The target is a type II toxin-antitoxin system RelE/ParE family toxin.

Target sequence: MAELNFHPSIYQEVQEAYSWYEQQAAGLGEVFIGELEAACESIRSLPETWPKFGKRTRRFLLTKFPYAVVYTPSTSTCHVVAVELNRFAVASKPGSFPRDQVD

Starting nanobody, numbered sequentially along the chain: EVQLVESGGGVVQPGRSLRLSCAASGFTLRGYIMHWVRQAPGKGLEWIGNILGSIIKDYNPSLKSLVTISRDDSTNTLYLQMNSLRAEDTAIYYCAREPLGTYSTDVNDLDSWGKGTLVTVSS

All structures and binding effects described here are computed predictions, not experimental measurements.

What does I55P do to the starting design? The binder's Ile55, in CDR2, rests against target Phe6, Glu37, Cys40 and Glu41. The variant ranks worse, so the starting design remains the current lead. No reliable pose emerges, but proline may cover less of this patch or distort the loop.

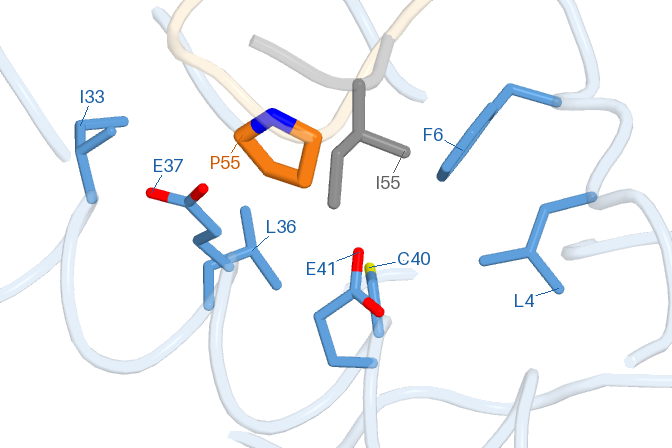
I55P near target Phe6, Glu37, Cys40 and Glu41, with the old side chain gray, the new one orange and target residues blue. These views use one predicted model apiece and draw its polar contacts as dashes; the text counts only contacts that most of the models share.

How does S54N fare next door? The binder's Ser54 hydrogen-bonds to target Glu37, partly through backbone atoms. Predicted affinity is about the same, and the change is not kept. Asn54 retains only the backbone bond, while binder Ile55 picks up target Leu4 and binder Tyr103 picks up target Tyr11. The serine hydroxyl seems dispensable.

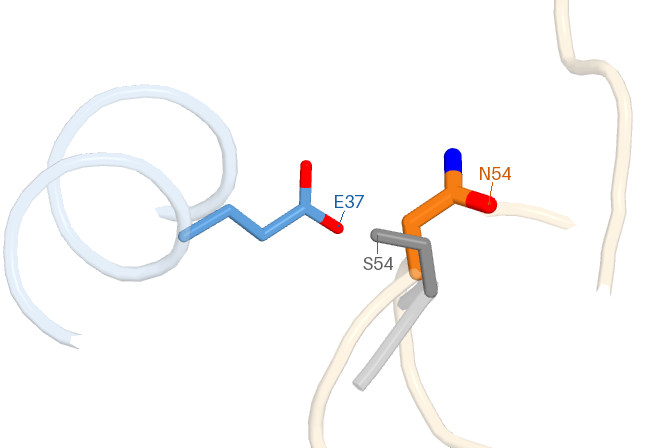
S54N beside target Glu37.

What happens with T28S+G53F? Thr28 in CDR1 lies against target Glu30, and Gly53 in CDR2 only grazes target Ile33 and Glu37. Predicted affinity rises, making this variant the current lead. Phe53 meets target Val14, Tyr18 and Ile33, while Ser28 has no lasting contact and binder Arg30 leaves target Ile33. A ring filling a hydrophobic gap is the likely reason, though the two changes are not tested separately.

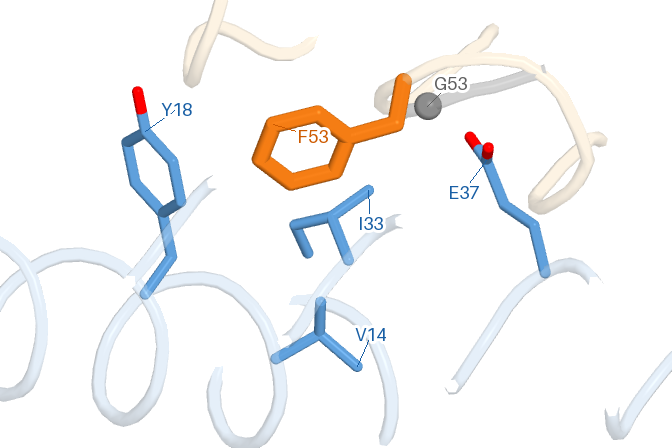
G53F among target Val14, Tyr18, Ile33 and Glu37.

What follows from F53P, which replaces the binder ring lying on target Val14, Tyr18 and Ile33? The variant is predicted to bind far more weakly, and Phe53 stays. Its placement on the target is uncertain. Proline probably gives up the aromatic packing and constrains the CDR2 backbone as well.

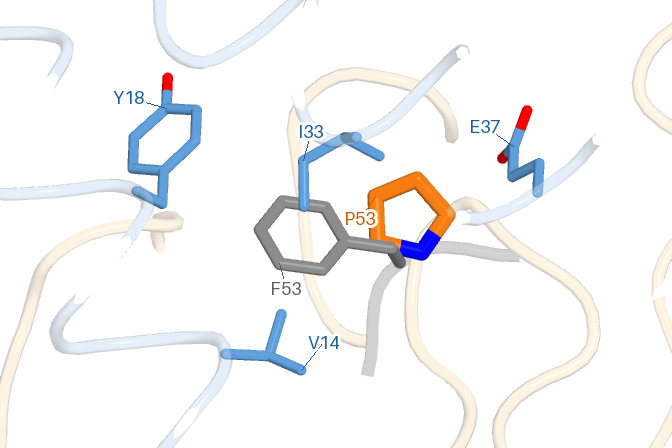
F53P with target Val14, Tyr18, Ile33 and Glu37.

How does R30W+L52D compare? Arg30 in CDR1 forms a salt bridge with target Glu30, and Leu52 in CDR2 sits against target Tyr11, Val14 and Gln15. The pair ranks far worse and is dropped. With no dependable pose, the cause is open: burying aspartate's charge could be costly, as could trading a salt bridge for a bulky ring.

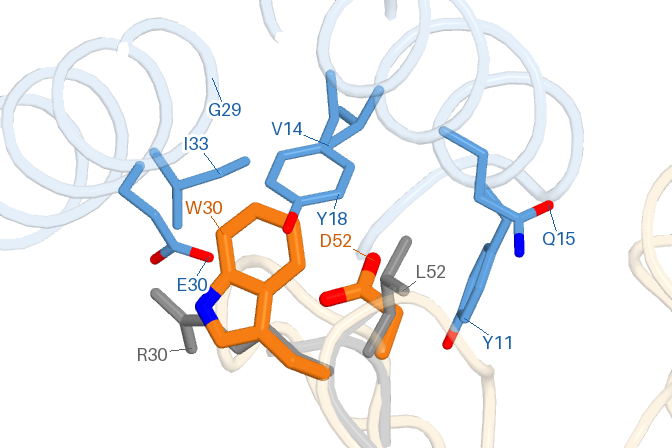
R30W+L52D laid onto the earlier design's pose, near target Tyr11, Val14, Gln15 and Glu30.

What about S54R+I56L in CDR2? Ser54 hydrogen-bonds to target Glu37, and Ile56 contacts target Phe6, Tyr11 and Val14. The ranking hardly moves, so the current lead stands. Leu56 touches the same residues, suggesting that a similar aliphatic side chain serves there. Arg54 merely brushes Glu37, forming no salt bridge despite their opposite charges.

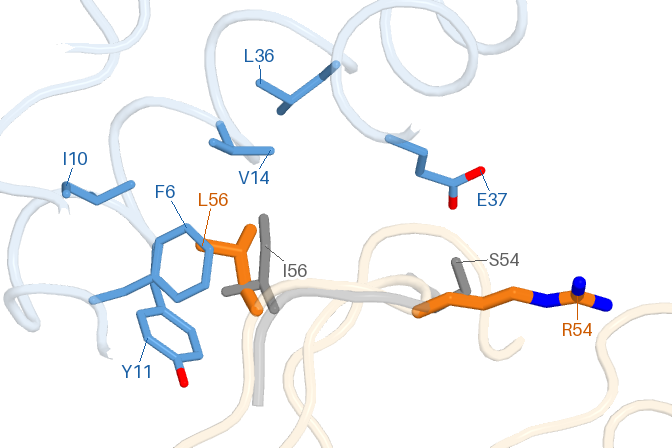
S54R+I56L with target Phe6, Tyr11, Val14 and Glu37.

Where does I55R+Y103L land? In the current lead, Ile55 touches target Glu37 and Cys40, and Tyr103 in CDR3 leans on target Gln12. Predicted affinity falls sharply, and neither change is kept. The complex cannot be modelled with confidence. Arginine may suit the partly hydrophobic patch poorly, but losing the tyrosine could also matter.

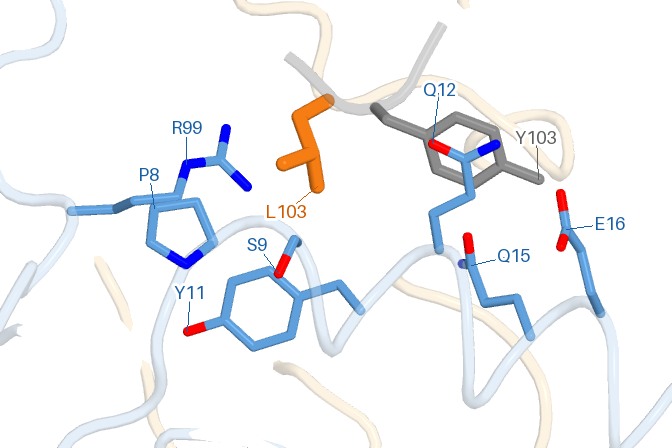
Y103L near target Pro8, Tyr11, Gln12 and Gln15.

And I55W alone, replacing the same binder isoleucine beside target Glu37 and Cys40? This change is expected to help, and it enters the current lead. Trp55 spans target Phe6, Ile33, Leu36, Glu37 and Cys40 and hydrogen-bonds to Glu37, while binder Ser54 loses its own bond to that residue. The broad indole probably covers hydrophobic surface that isoleucine leaves open.

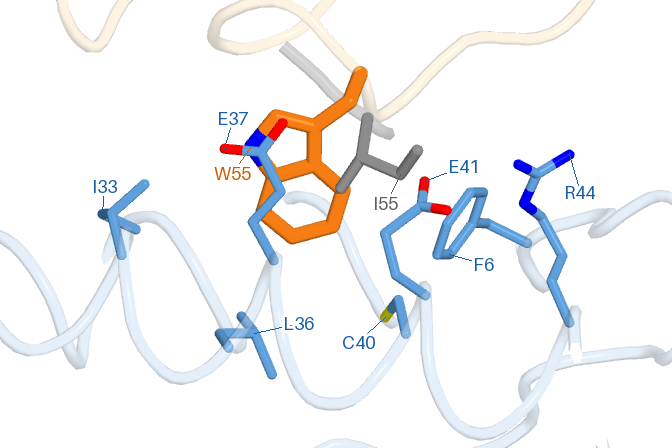
I55W among target Phe6, Ile33, Leu36, Glu37 and Cys40.

What is the effect of I33L+L52N? The binder's own Ile33, in CDR1, contacts target Tyr11 and Gln15, and its Leu52 contacts target Tyr11 and Val14. The variant ranks far worse and is set aside. No trustworthy pose is available. A polar amide may sit badly against Tyr11 and Val14, and leucine's different branching may spoil the fit.

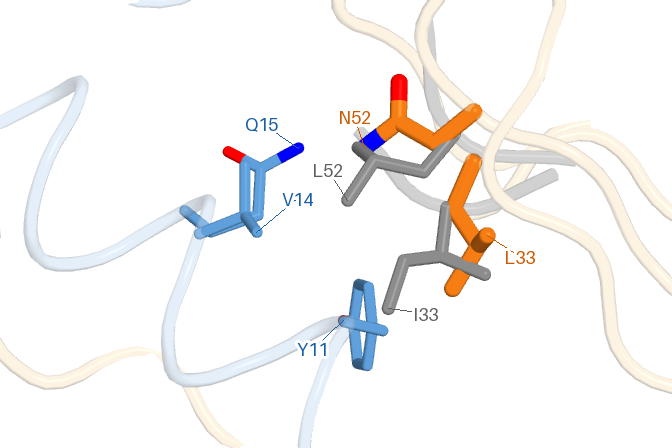
I33L+L52N beside target Tyr11, Val14 and Gln15.

How does CDR3 respond to G101H+Y103M? Gly101 skims target Gln15, and Tyr103 now rests on target Pro8. The pair is expected to hurt, so the current lead is unchanged. His101 still only skims Gln15, and Met103 makes just a glancing contact with target Gln12. The likely cost is aromatic packing lost with nothing to replace it.

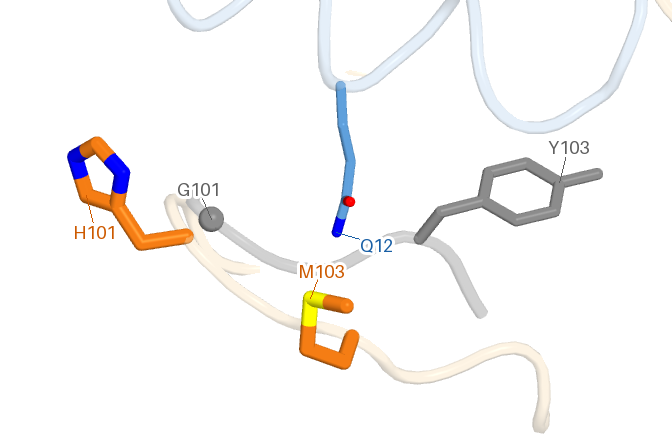
G101H+Y103M near target Gln12, with the old binder laid onto the new pose.

What comes of W55V+T102D? Binder Trp55 covers target Phe6, Ile33, Leu36, Glu37 and Cys40, whereas Thr102 in CDR3 has no stable partner on the target. Predicted affinity falls, and the variant is dropped. Val55 reaches only Glu37 and Cys40, and Asp102 stays unengaged. Framework Lys64 gains contact with target Glu3, apparently too little to offset the missing indole, though the added charge may also contribute.

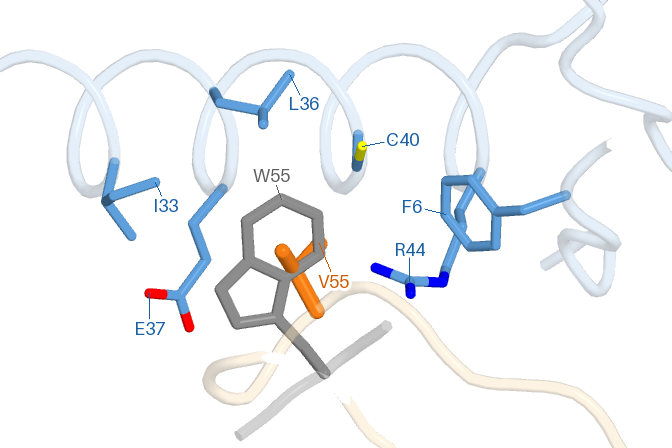
W55V with target Phe6, Ile33, Leu36, Glu37 and Cys40.

How does I33K+W55Y rank? Binder Ile33 lies against target Tyr11 and Gln15, while Trp55 covers its patch and hydrogen-bonds to target Glu37. The variant is predicted to bind much more weakly and is not kept. It yields no convincing pose. Lysine's charge in a packed position is a plausible cause, so this pair cannot show whether tyrosine alone would serve at 55.

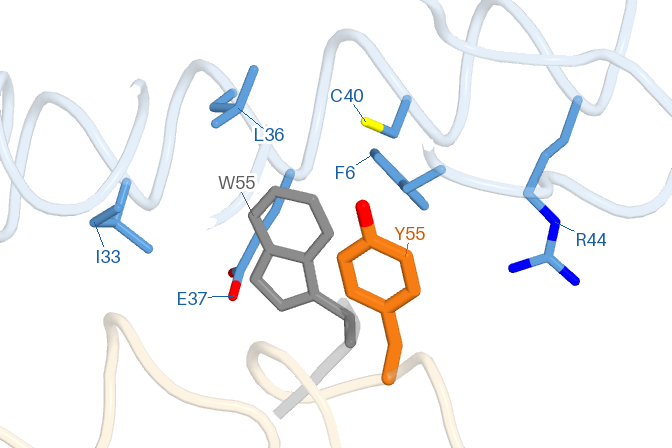
W55Y near target Phe6, Ile33, Leu36, Glu37 and Cys40.

What does L100F+L110F do in CDR3? Leu100 scarcely reaches target Gln15, and Leu110 has no persistent target contact. The variant ranks better and becomes the current lead. Phe100 lies on target Gln15 and Ser19, while Phe110 remains unengaged. Binder Gly101 also gains a backbone hydrogen bond to Gln15, and binder Arg30 settles against target Glu30. The flat ring at 100 may seat the loop on the helix, although an indirect effect of Phe110 is possible.

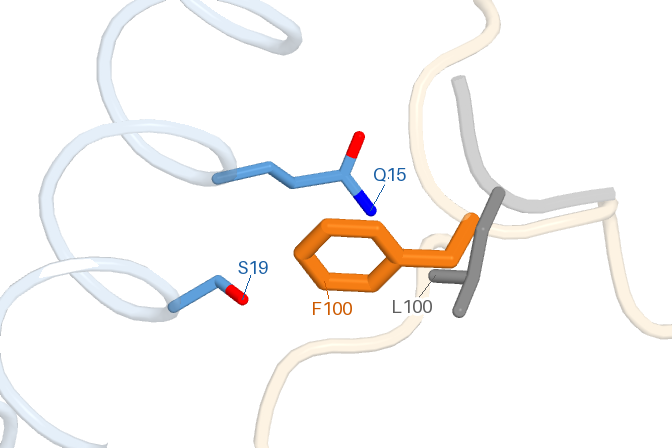
L100F beside target Gln15 and Ser19.

What about L29F+R30N in CDR1? Leu29 makes no regular contact with the target, and Arg30 packs against target Glu30 and forms a salt bridge with it. The variant is predicted to bind more tightly, and both changes join the current lead. Asn30 hydrogen-bonds to Glu30, while Phe29 finds no target partner. These contacts do not explain the gain; Phe29 might support the loop from within.

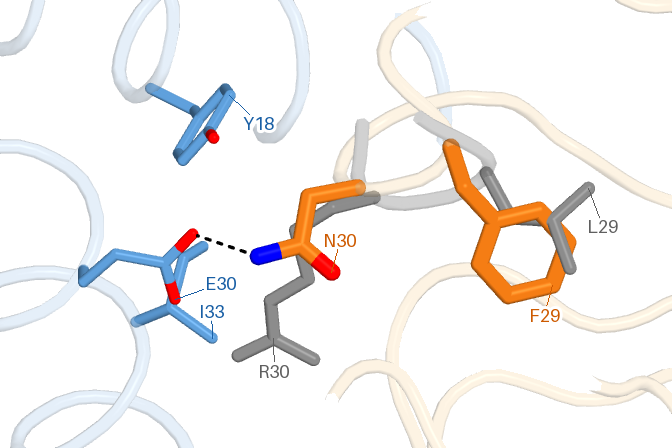
L29F+R30N near target Tyr18, Glu30 and Ile33.

Where does N30V+F100W stand? Binder Asn30 hydrogen-bonds to target Glu30, and Phe100 rests on target Gln15 and Ser19. Predicted affinity holds roughly level, so the current lead stays. Val30 loses the bond and only grazes target Tyr18, while Trp100 contacts Gln15 and Tyr18. Both positions may be tolerant, or a loss and a gain may cancel.

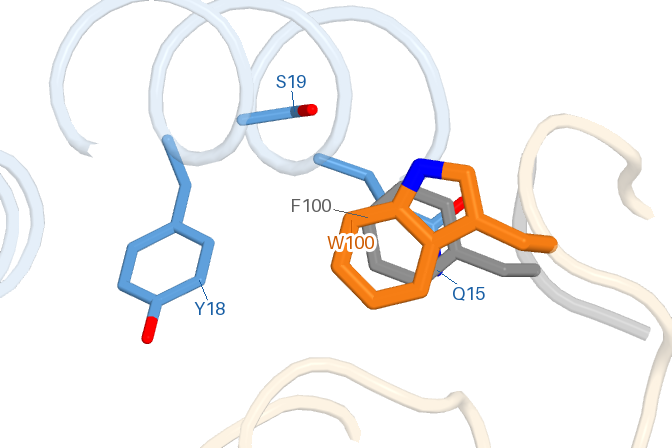
F100W with target Gln15, Tyr18 and Ser19.

What happens when N30R+W55I brings back two starting residues? Binder Asn30 bonds to target Glu30, and Trp55 spans target Phe6, Ile33, Leu36, Glu37 and Cys40. The variant ranks worse and is not carried forward. Arg30 regains its salt bridge and binder Ser54 its bond to Glu37, but Ile55 touches only Glu37 and Cys40. Hydrophobic coverage seems worth more here than those polar contacts.

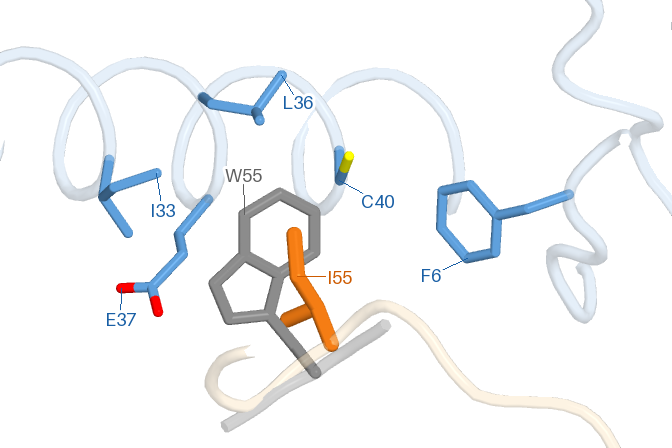
W55I among target Phe6, Ile33, Leu36, Glu37 and Cys40.

How does F53G+W55V fare? Binder Phe53 lies on target Val14, Tyr18 and Ile33, next to the patch under Trp55. Predicted affinity falls steeply, and both rings stay in the current lead. Gly53 only brushes target Ile33 and Glu37, and Val55 reaches just Glu37 and Cys40. New contacts from binder Ser54, Ile56 and Phe100 do not compensate, probably because so much hydrophobic surface is uncovered.

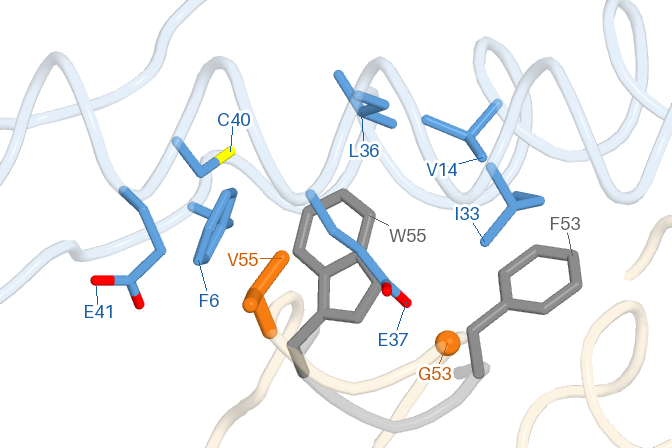
F53G+W55V with target Phe6, Val14, Ile33, Leu36, Glu37 and Cys40.

What does I33G do by itself? Binder Ile33 sits against target Tyr11 and Gln15. The change is expected to hurt greatly and is not kept. Gly33 hardly reaches Gln15, and binder Leu52 loses contact with target Val14. Isoleucine thus appears both to pack on the helix and to brace its neighbour, which may also bear on the earlier variants with leucine or lysine here.

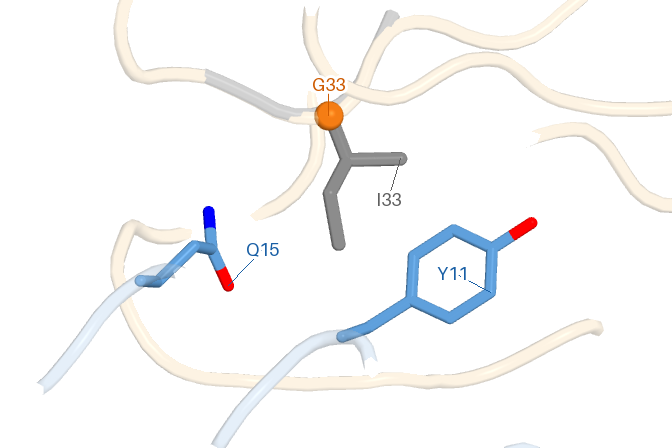
I33G beside target Tyr11 and Gln15.

The best design overall carries T28S+L29F+R30N+G53F+I55W+L100F+L110F. It ranks far better than the start, and its interface is predicted with confidence.

Final sequence: EVQLVESGGGVVQPGRSLRLSCAASGFSFNGYIMHWVRQAPGKGLEWIGNILFSWIKDYNPSLKSLVTISRDDSTNTLYLQMNSLRAEDTAIYYCAREPFGTYSTDVNDFDSWGKGTLVTVSS

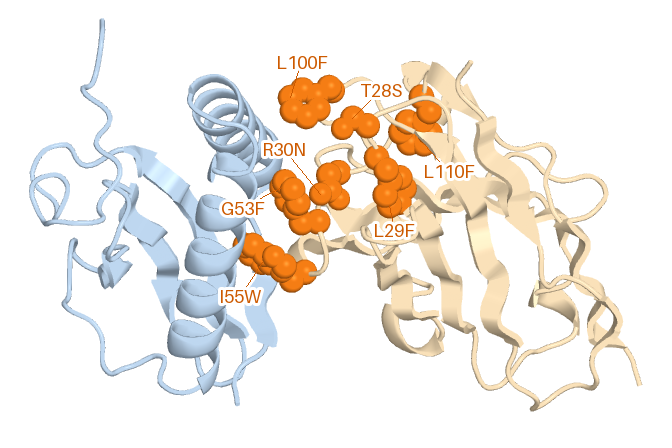
The whole final complex, with the target pale blue, the binder pale orange and side chains that differ from the start as orange spheres.

The predictions favor a binder that covers the target's helices with large hydrophobic side chains. In CDR2, that means Phe53 against target Val14, Tyr18 and Ile33, and Trp55 across target Phe6, Ile33, Leu36, Glu37 and Cys40. Around target Tyr11, they favor aliphatic residues at binder positions 33, 52 and 56, alongside hydrogen bonds from binder Asn50 and Asp58, which no variant tests. In CDR3, they favor rings at 100 and 103, with Gly101 making backbone hydrogen bonds to target Gln12 and Gln15.

Binder positions 30 and 54 look more forgiving, and arginine at either shows no clear predicted advantage despite the nearby target glutamates. The predictions argue against proline at binder position 53 or 55, shrinking those rings, or removing the side chain of binder Ile33. Charged or polar replacements at 33 and 52, and arginine at 55, also look unfavorable, though that evidence comes only from paired changes.